# Designing a minibinder against deoxyuridine 5'-triphosphate nucleotidohydrolase

Target sequence: MEIKIKTAPGAQMPQYSTAESAGADVHAYLDKPMVCPAGGWIAVPTGVFLEIPAGYEVQVRPRSGLALRHGITVLNAPGTIDSDYRGELKIVLINHSKQDYTITHGDRIAQLVAARVEKIQFTPTEQIGSSPRGEGGFGSTGK

Starting binder: RMITTEEFRAKHAELMELAEKYGKNPRYQELLAEYEDRAAPNLNEIAAEMEELLAILREAAAQ

The two are predicted to dock like this:
């Protein structure tokens, strides 16, 4: 599929790392380094603007390498970018480690994954059918 | 079940502690490199990756 993209001057185009990568890397767009404090979060600009086709979203997912090596994930992962959003894409990074982490211009900070979305038609009912999960959430149907 | 932020941070702290001592282990480095470019959808998936890495490092520590 095609998504129209605009980049600010000096911003890097998102790119897949390998032919089999599930997501395209997106990069920090900074005039100076930005610190993500231990235990805290920051919103990192990317200089990237997307025109996502109707019926699709773009998810913002963490890079496993960044998470495993440095404890850096995306606060609202998977983050949804709606098809009508035209603003600069900003990545909210959260630092789960005990050390400050410095983001520098051009660092690969997240990955973008395109996905189809289905609109829900809510049909009111007085009763809900049974399932193996039942009325519980979060693993209530386990053991 | 979704891992809590507190559980995730504790698991990552253990990983960093063991990696400081045993991180040159070649199995650990190979698996870490395999995960480098993955787009994990949530914290549970990252936690599963950490547990595999921890298994290697705990084995190294037991020797």
């Amino acid at each position: 599929m095609e998504i129209k993209i605009k980049t600010a001057p000096g911003a890097q185009m998102p790119q897949y790392s390998t032919a089999e990568s599930a997501g395209a890397d997106v990069h920090a767009y900074l005039d100076k380094p930005m610190v993500c404090p231990a235990g805290g979060w920051i919103a990192v600009p990317t200089g990237v603007f997307l025109e996502i086709p109707a019926g699709y979203e773009v998810q913002v997912r963490p890079r496993s390498g960044l998470a495993l090596r440095h404890g850096i994930t995306v606060l609202n992962a998977p983050g949804t970018i709606d098809s009508d959003y035209r603003g600069e894409l900003k990545i909210v990074l959260i630092n789960h480690s005990k050390q400050d982490y410095t983001i520098t211009h051009g660092d690969r900070i997240a990955q973008l994954v395109a996905a189809r979305v289905e609109k829900i038609q809510f049909t009111p009912t007085e009763q809900i059918g049974s399932s193996p999960r039942g009325e519980g959430g979060f693993g209530s149907t386990g053991k | 079940r979704m891992i809590t932020t507190e559980e995730f941070r504790a698991k990552h702290a253990e990983l960093m502690e063991l990696a400081e001592k045993y991180g040159k282990n070649p199995r650990y480095q190979e698996l870490l490199a395999e995960y480098e470019d993955r787009a994990a959808p949530n914290l549970n998936e990252i936690a599963a990756e950490m547990e595999e890495l921890l298994a290697i490092l705990r084995e190294a520590a037991a020797q």

All structures and effects on binding described here are computed predictions, not measurements.

## The central loop and helix 2

Do D37I and A39L help predicted binding, hurt it, or neither? In the binder's loop, D37 forms salt bridges with target R63 and R108, while A39 rests against target R61 and Q111.

They hurt badly, and the starting design stays. No reliable pose emerges, so lost charge pairing and crowding are only possible causes.

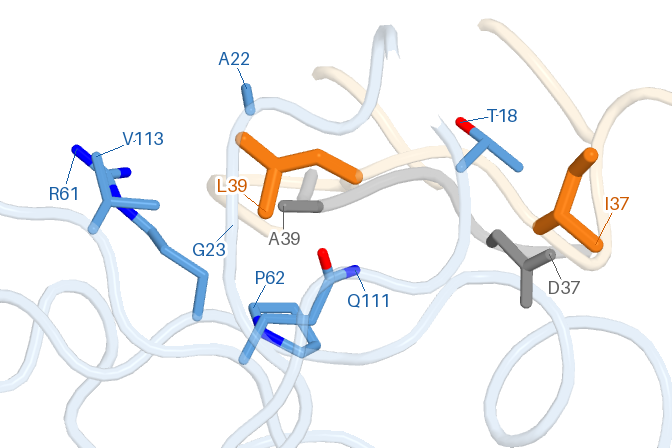
D37I and A39L near target R61 and Q111, with old side chains gray, new ones orange and target residues blue. Throughout, dashed lines are the polar contacts of just the one model drawn; the text goes by what most predictions agree on, which may be fewer bonds.

Could L32D and Y35T tighten the binder's hold? Both original residues lean on target L68, and binder L32 also meets target R69.

No, the predicted hold is far looser, and both are dropped. The binder's placement is uncertain, but short polar groups probably cover a leucine poorly.

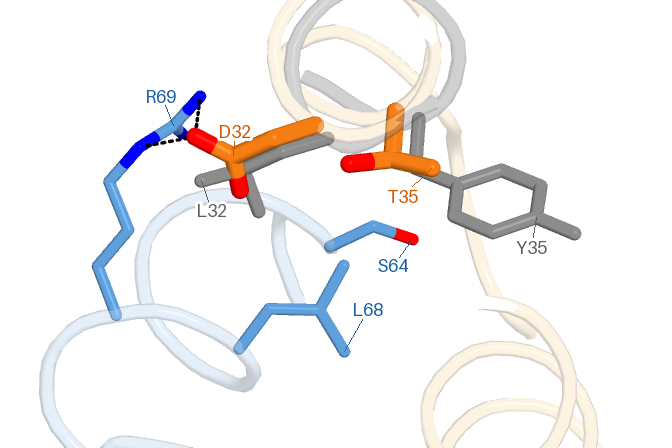
L32D and Y35T beside target S64, L68 and R69.

Is predicted binding lower or higher after E30K, at a helix 2 position with no lasting target contact?

It is essentially the same, and the mutation is not kept. Lysine finds no steady partner either, which likely explains why reversing the charge matters little.

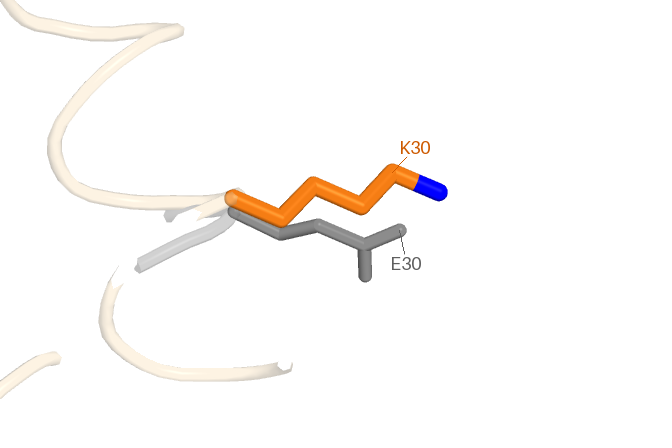
E30K, with no target residue near enough to draw.

Is L32V with D37L a gain, a loss, or neutral? Binder L32 touches target L68 and R69, and binder D37 pairs with target R63 and R108.

It is a predicted loss and is discarded. No dependable pose shows why, though leucine cannot replace aspartate's salt bridges.

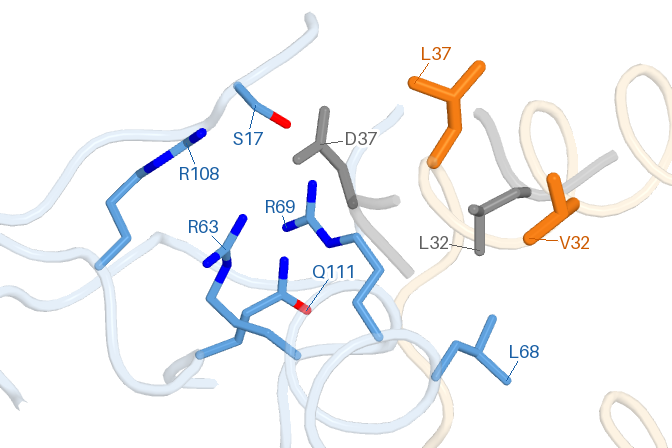
L32V and D37L with target R63, L68, R69 and R108.

## Helices 1 and 3

How do P41E and E49G rate: helpful, harmful, or neutral? Binder P41 lies against target R61, while E49, on binder helix 3, hydrogen-bonds to target S64 and touches L68.

They are predicted to be harmful, so the starting design stands. The new glutamate still meets R61, but glycine loses the S64 bond and only grazes L68. Added contacts from binder Y35 to target S64 and G65 apparently do not compensate.

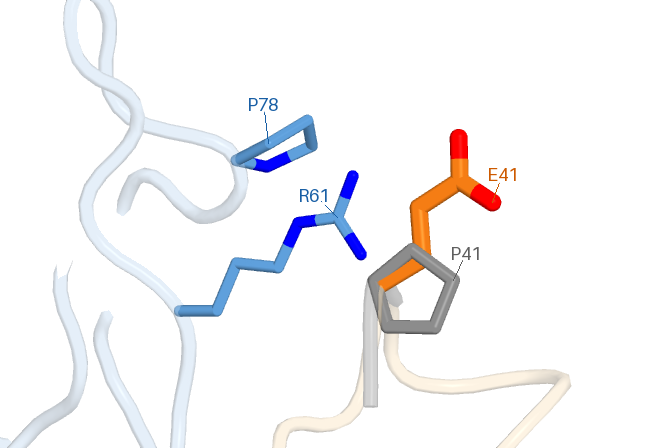
P41E near target R61 and P78.

Could H12F give a tighter hold? On binder helix 1, H12 touches target H70 and G71 and hydrogen-bonds to the target backbone at A67, L68 and G71.

Yes, the modelled hold is tighter, making this the best design so far. Phenylalanine gives up those bonds and settles against target R69, H70, G71 and S97, suggesting that this patch rewards a nonpolar ring over hydrogen bonding.

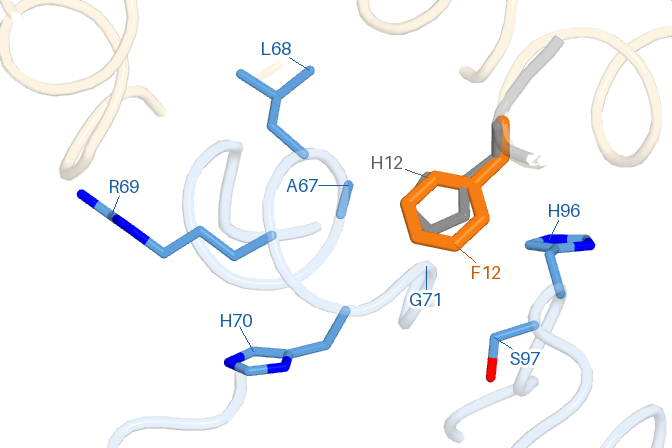
H12F among target A67 through G71 and S97.

Is binding lower or higher after T5R and L43E? Binder T5, on helix 1, just brushes target H96, and binder L43, on helix 3, rests on target T73.

It is predicted to be higher, and both mutations carry forward. Arginine lies against target I94, glutamate keeps the T73 contact while hydrogen-bonding to T73 and H96, and binder A39 adds a backbone bond to target R61. The polar bonds may drive the gain, but this step cannot separate the mutations.

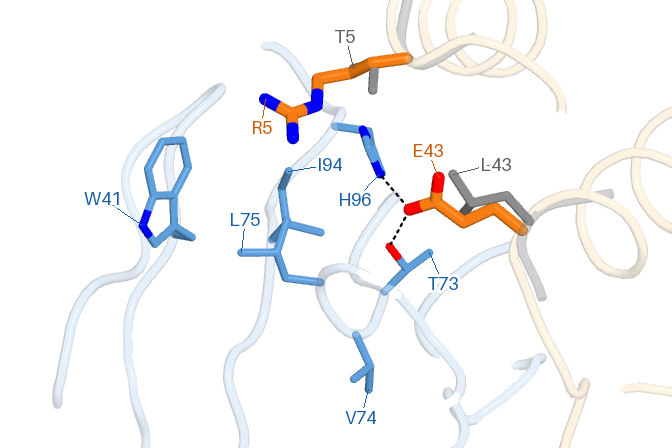
T5R and L43E with target T73, I94 and H96.

## The loop leading into helix 3

Do A39L and N42Y amount to a gain, a loss, or neither? Binder A39 touches target R61 and Q111 and bonds to both through its backbone; binder N42 skims target A77 and P78.

The computed loss is large, and neither is kept. The binder cannot be placed confidently. Both variants containing A39L fare badly, hinting that leucine is too big here, though neither isolates it.

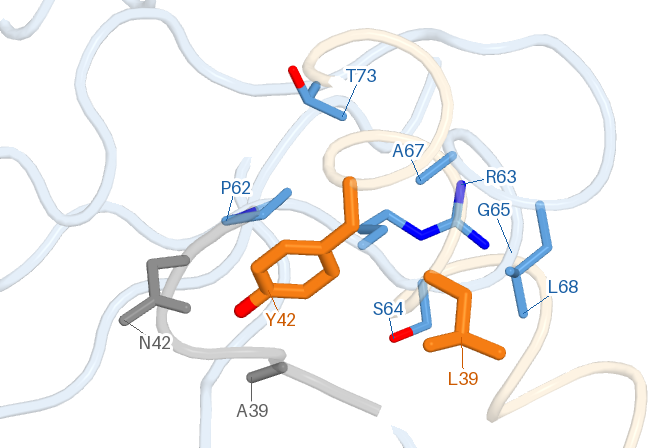
A39L and N42Y laid onto the earlier design's pose, with target P62 through G65, L68 and T73.

Do A39S and P41K help, hurt, or change nothing? Both old residues contact target R61, and the alanine also meets target Q111.

They help predicted binding and join the best design so far. Serine leaves R61 but adds a side-chain hydrogen bond to Q111, while lysine lies along R61. A small polar group plausibly suits the glutamine, although either mutation could be responsible.

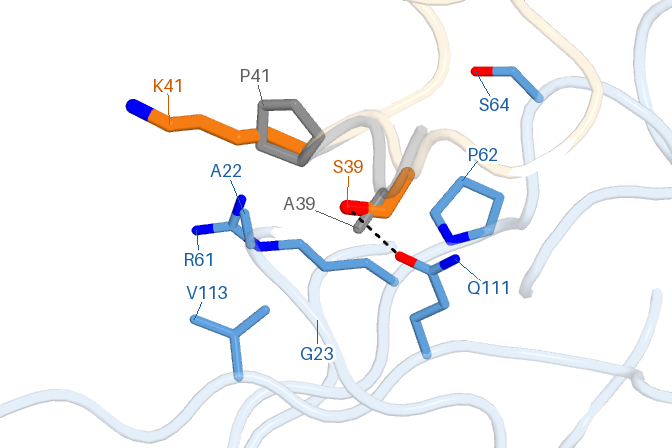
A39S and P41K near target R61, P62 and Q111.

Could R38K and E43R strengthen the hold? Binder R38 bonds backbone to backbone with target S64, and binder E43 hydrogen-bonds to target T73 and H96.

No, the expected hold is much looser, and the pair is dropped. Lysine preserves the S64 bond, whereas the new arginine loses both of glutamate's bonds and scarcely reaches H96, making E43R the likelier cause.

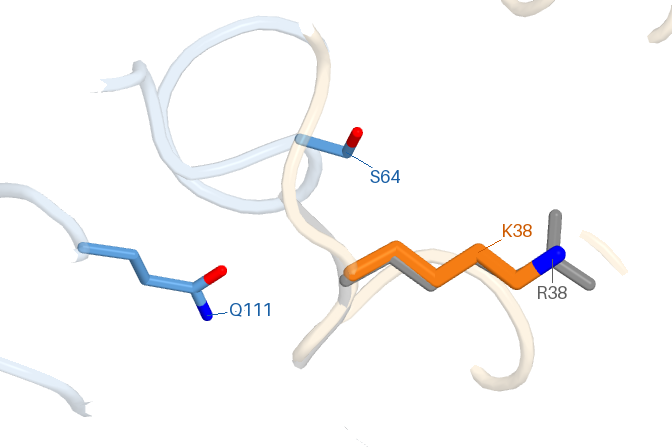
R38K beside target S64 and Q111.

## Helix 1 and the patch around target H70

Is binding lower or higher after M16W? This helix 1 methionine only brushes target L68 and R69.

Predicted binding is lower, so methionine stays. Tryptophan bonds to the L68 backbone and covers target H70, G71 and S97. Binder F12 shifts from target R69 and H70 to A67 and H96, and binder R5 loses target I94. The two rings seem to compete for one patch.

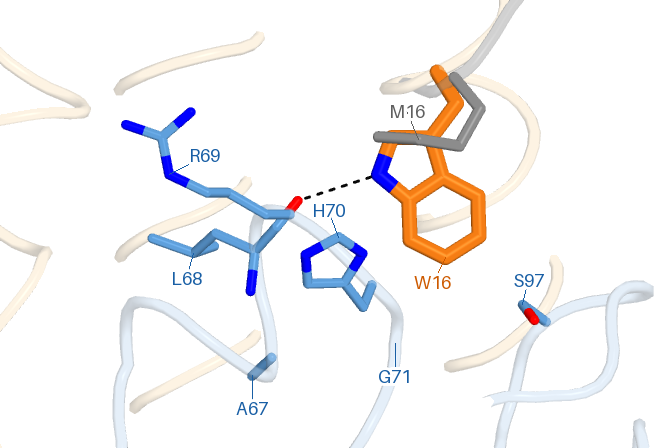
M16W with target L68 through G71 and S97.

Would you call F12Y with K41Y a gain, a loss, or neutral? Binder F12 covers target R69 through G71 and S97, and binder K41 touches target R61.

It is a modelled loss and is set aside. Binder Y12 bonds to the R69 and G71 backbone, and Y41 adds contact with target P78. However, binder I46 loses target S64 and binder M50 loses target L68, so the new contacts may come at helix 3's expense.

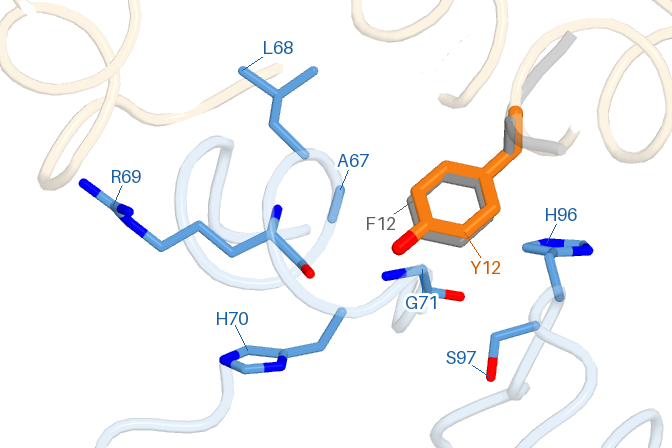
F12Y near target R69, H70, G71 and S97.

## The loop and its flanking helices

Are R5K and R38K helpful, harmful, or neutral? Binder R5 rests on target I94, and binder R38 shares a backbone bond with target S64.

They are predicted to be neutral and are not adopted. The lysines keep the charge and both contacts, with another backbone bond to S64. This tolerance strengthens the case against E43R in the earlier step.

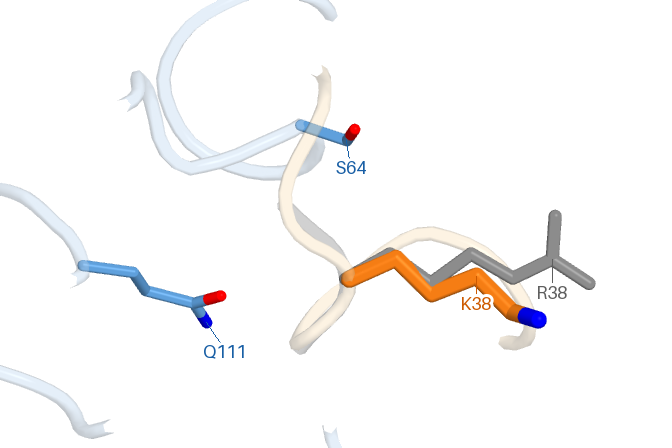
R38K with target S64 and Q111.

Might K41Y and E49N tighten the hold? Binder K41 meets target R61, while binder E49 bonds to target S64 and touches L68.

No, the computed hold is looser, and neither is kept. Tyrosine spans target R61 and P78, and asparagine retains L68 without the S64 bond. Binder I46 again trades target S64 for T73, so weaker engagement of S64 may be the cost.

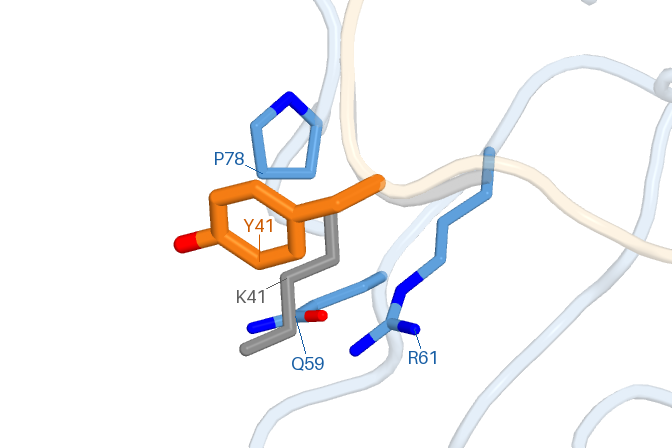
K41Y near target Q59, R61 and P78.

Does binding fall or rise after Y35D and R38Q? Binder Y35 leans on target L68, and binder R38 pairs with the backbone of target S64.

It is predicted to fall, and both are discarded. Aspartate hardly reaches S64 or L68, though glutamine's backbone still bonds to S64. Binder E36 loses its salt bridge to target R63, and binder D37 its bonds to target R108 and Q111, suggesting that this whole stretch is unsettled.

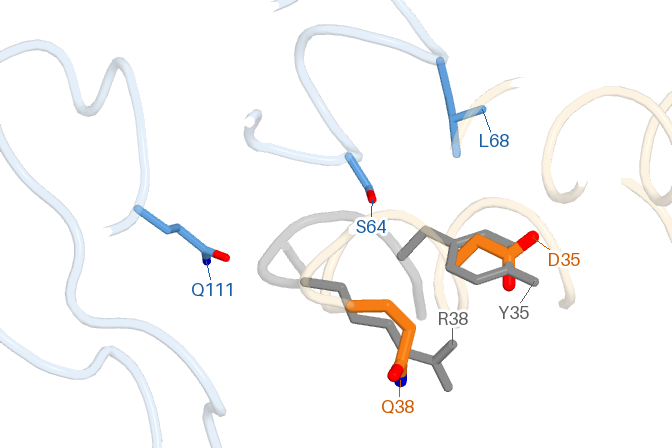
Y35D and R38Q with target S64, L68 and Q111.

Is K41N, which replaces the lysine lying along target R61, a gain, a loss, or neutral?

It is a predicted loss, so lysine remains. Asparagine hydrogen-bonds to R61, but that apparently does not make up for the longer chain's packing.

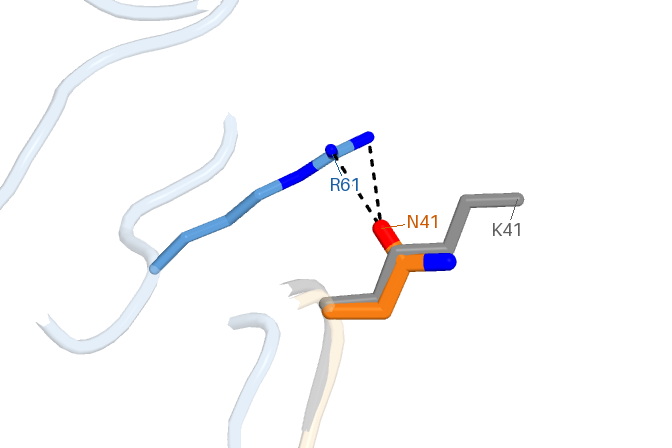
K41N beside target R61.

Do R5Y and R38L help, hurt, or neither? Binder R5 touches target I94, and binder R38 bonds to the backbone of target S64.

They hurt modelled binding and are dropped. Leucine keeps the S64 bond, tyrosine spreads over target L75, I94 and H96, and binder N42 meets target A77. Yet binder R9 loses its hold on target G39, perhaps displaced by the nearby ring.

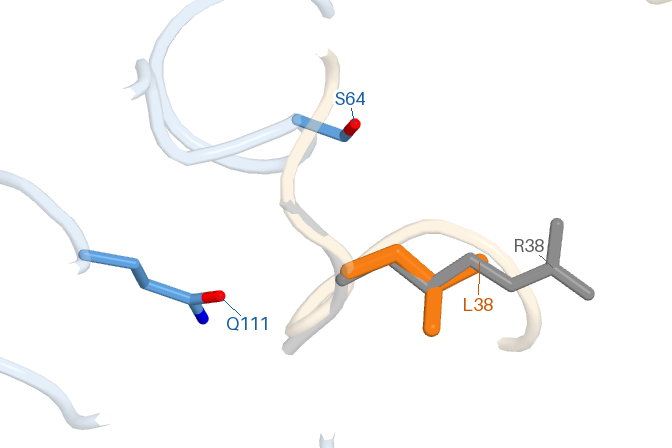
R38L near target S64 and Q111.

Could R38Y and E43L give a firmer hold? Binder R38 has its backbone bond to target S64, and binder E43 its hydrogen bonds to target T73 and H96.

No, the predicted hold is far looser, and neither is retained. Tyrosine's backbone bonds to target Q111 instead of S64, and leucine touches T73 without bonding. Binder K41 also leaves target R61, and binder I46 leaves S64. Losing several anchors together probably explains the large drop.

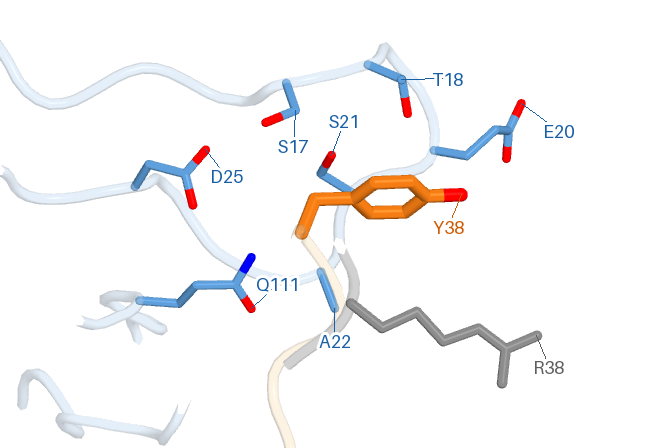
R38Y with target S17, A22, D25 and Q111.

Is binding lower or higher after S39V and K41F? Binder S39 hydrogen-bonds to target Q111, and binder K41 rests on target R61.

It is predicted to be much lower, so the best design so far stands. Valine loses the side-chain bond to Q111 and presses on target A22 and R61. Phenylalanine spans target R61 and P78, and binder I46 moves from target S64 to T73. That shift accompanies every ring tried at binder position 41 and may contribute.

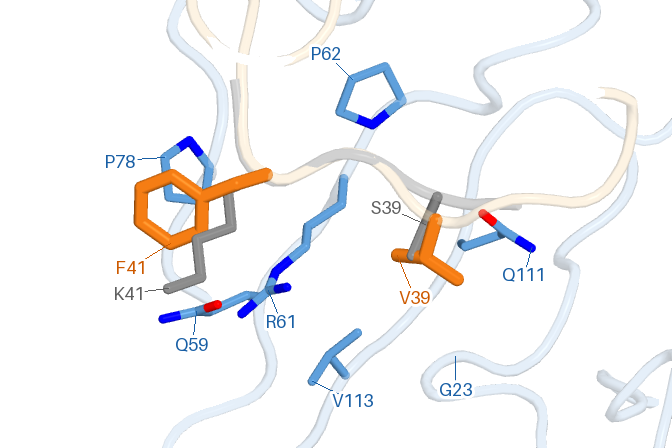
S39V and K41F near target R61, P78 and Q111.

## The whole interface

The best design overall carries T5R, H12F, A39S, P41K and L43E. Its modelled interface is confident, and it is predicted to bind far better than the start.

Final binder: RMITREEFRAKFAELMELAEKYGKNPRYQELLAEYEDRSAKNENEIAAEMEELLAILREAAAQ

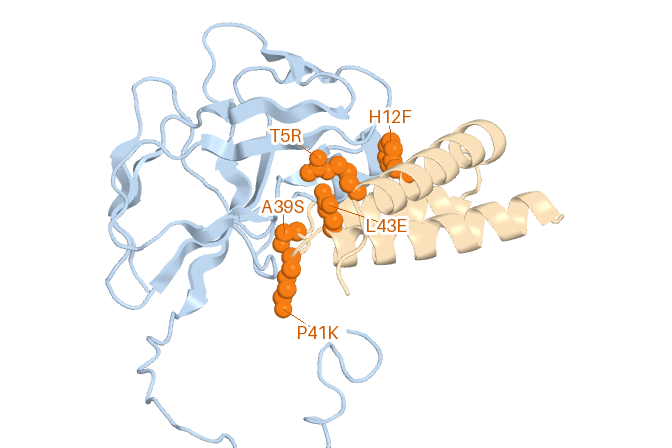
The final complex, with the target pale blue, the binder pale orange and the mutated side chains as orange spheres.

On binder helix 1, the predictions favor phenylalanine at 12 against target R69 through G71, the only gain traced to a single mutation. Arginine or lysine suits position 5, while binder F8 and R9 engage target H96. Around target L68, they favor keeping the hydrophobic cover from binder L32, Y35, M50 and L53.

In and around the loop, they favor acidic binder E36 and D37 facing the target's arginines, arginine or lysine at 38 with its backbone on target S64, a small serine at 39 for target Q111, and lysine at 41 along target R61. On helix 3, they favor glutamates at 43, bonding to target T73 and H96, and at 49, bonding to target S64.

The predictions disfavor tryptophan at binder position 16 and asparagine at 41. Paired mutations also argue, less directly, against short polar residues at 32 or 35, nonpolar residues at 37, branched ones at 39, aromatics at 41, arginine or leucine at 43, and shorter residues at 49. Extra contacts are a poor trade when they displace existing ones.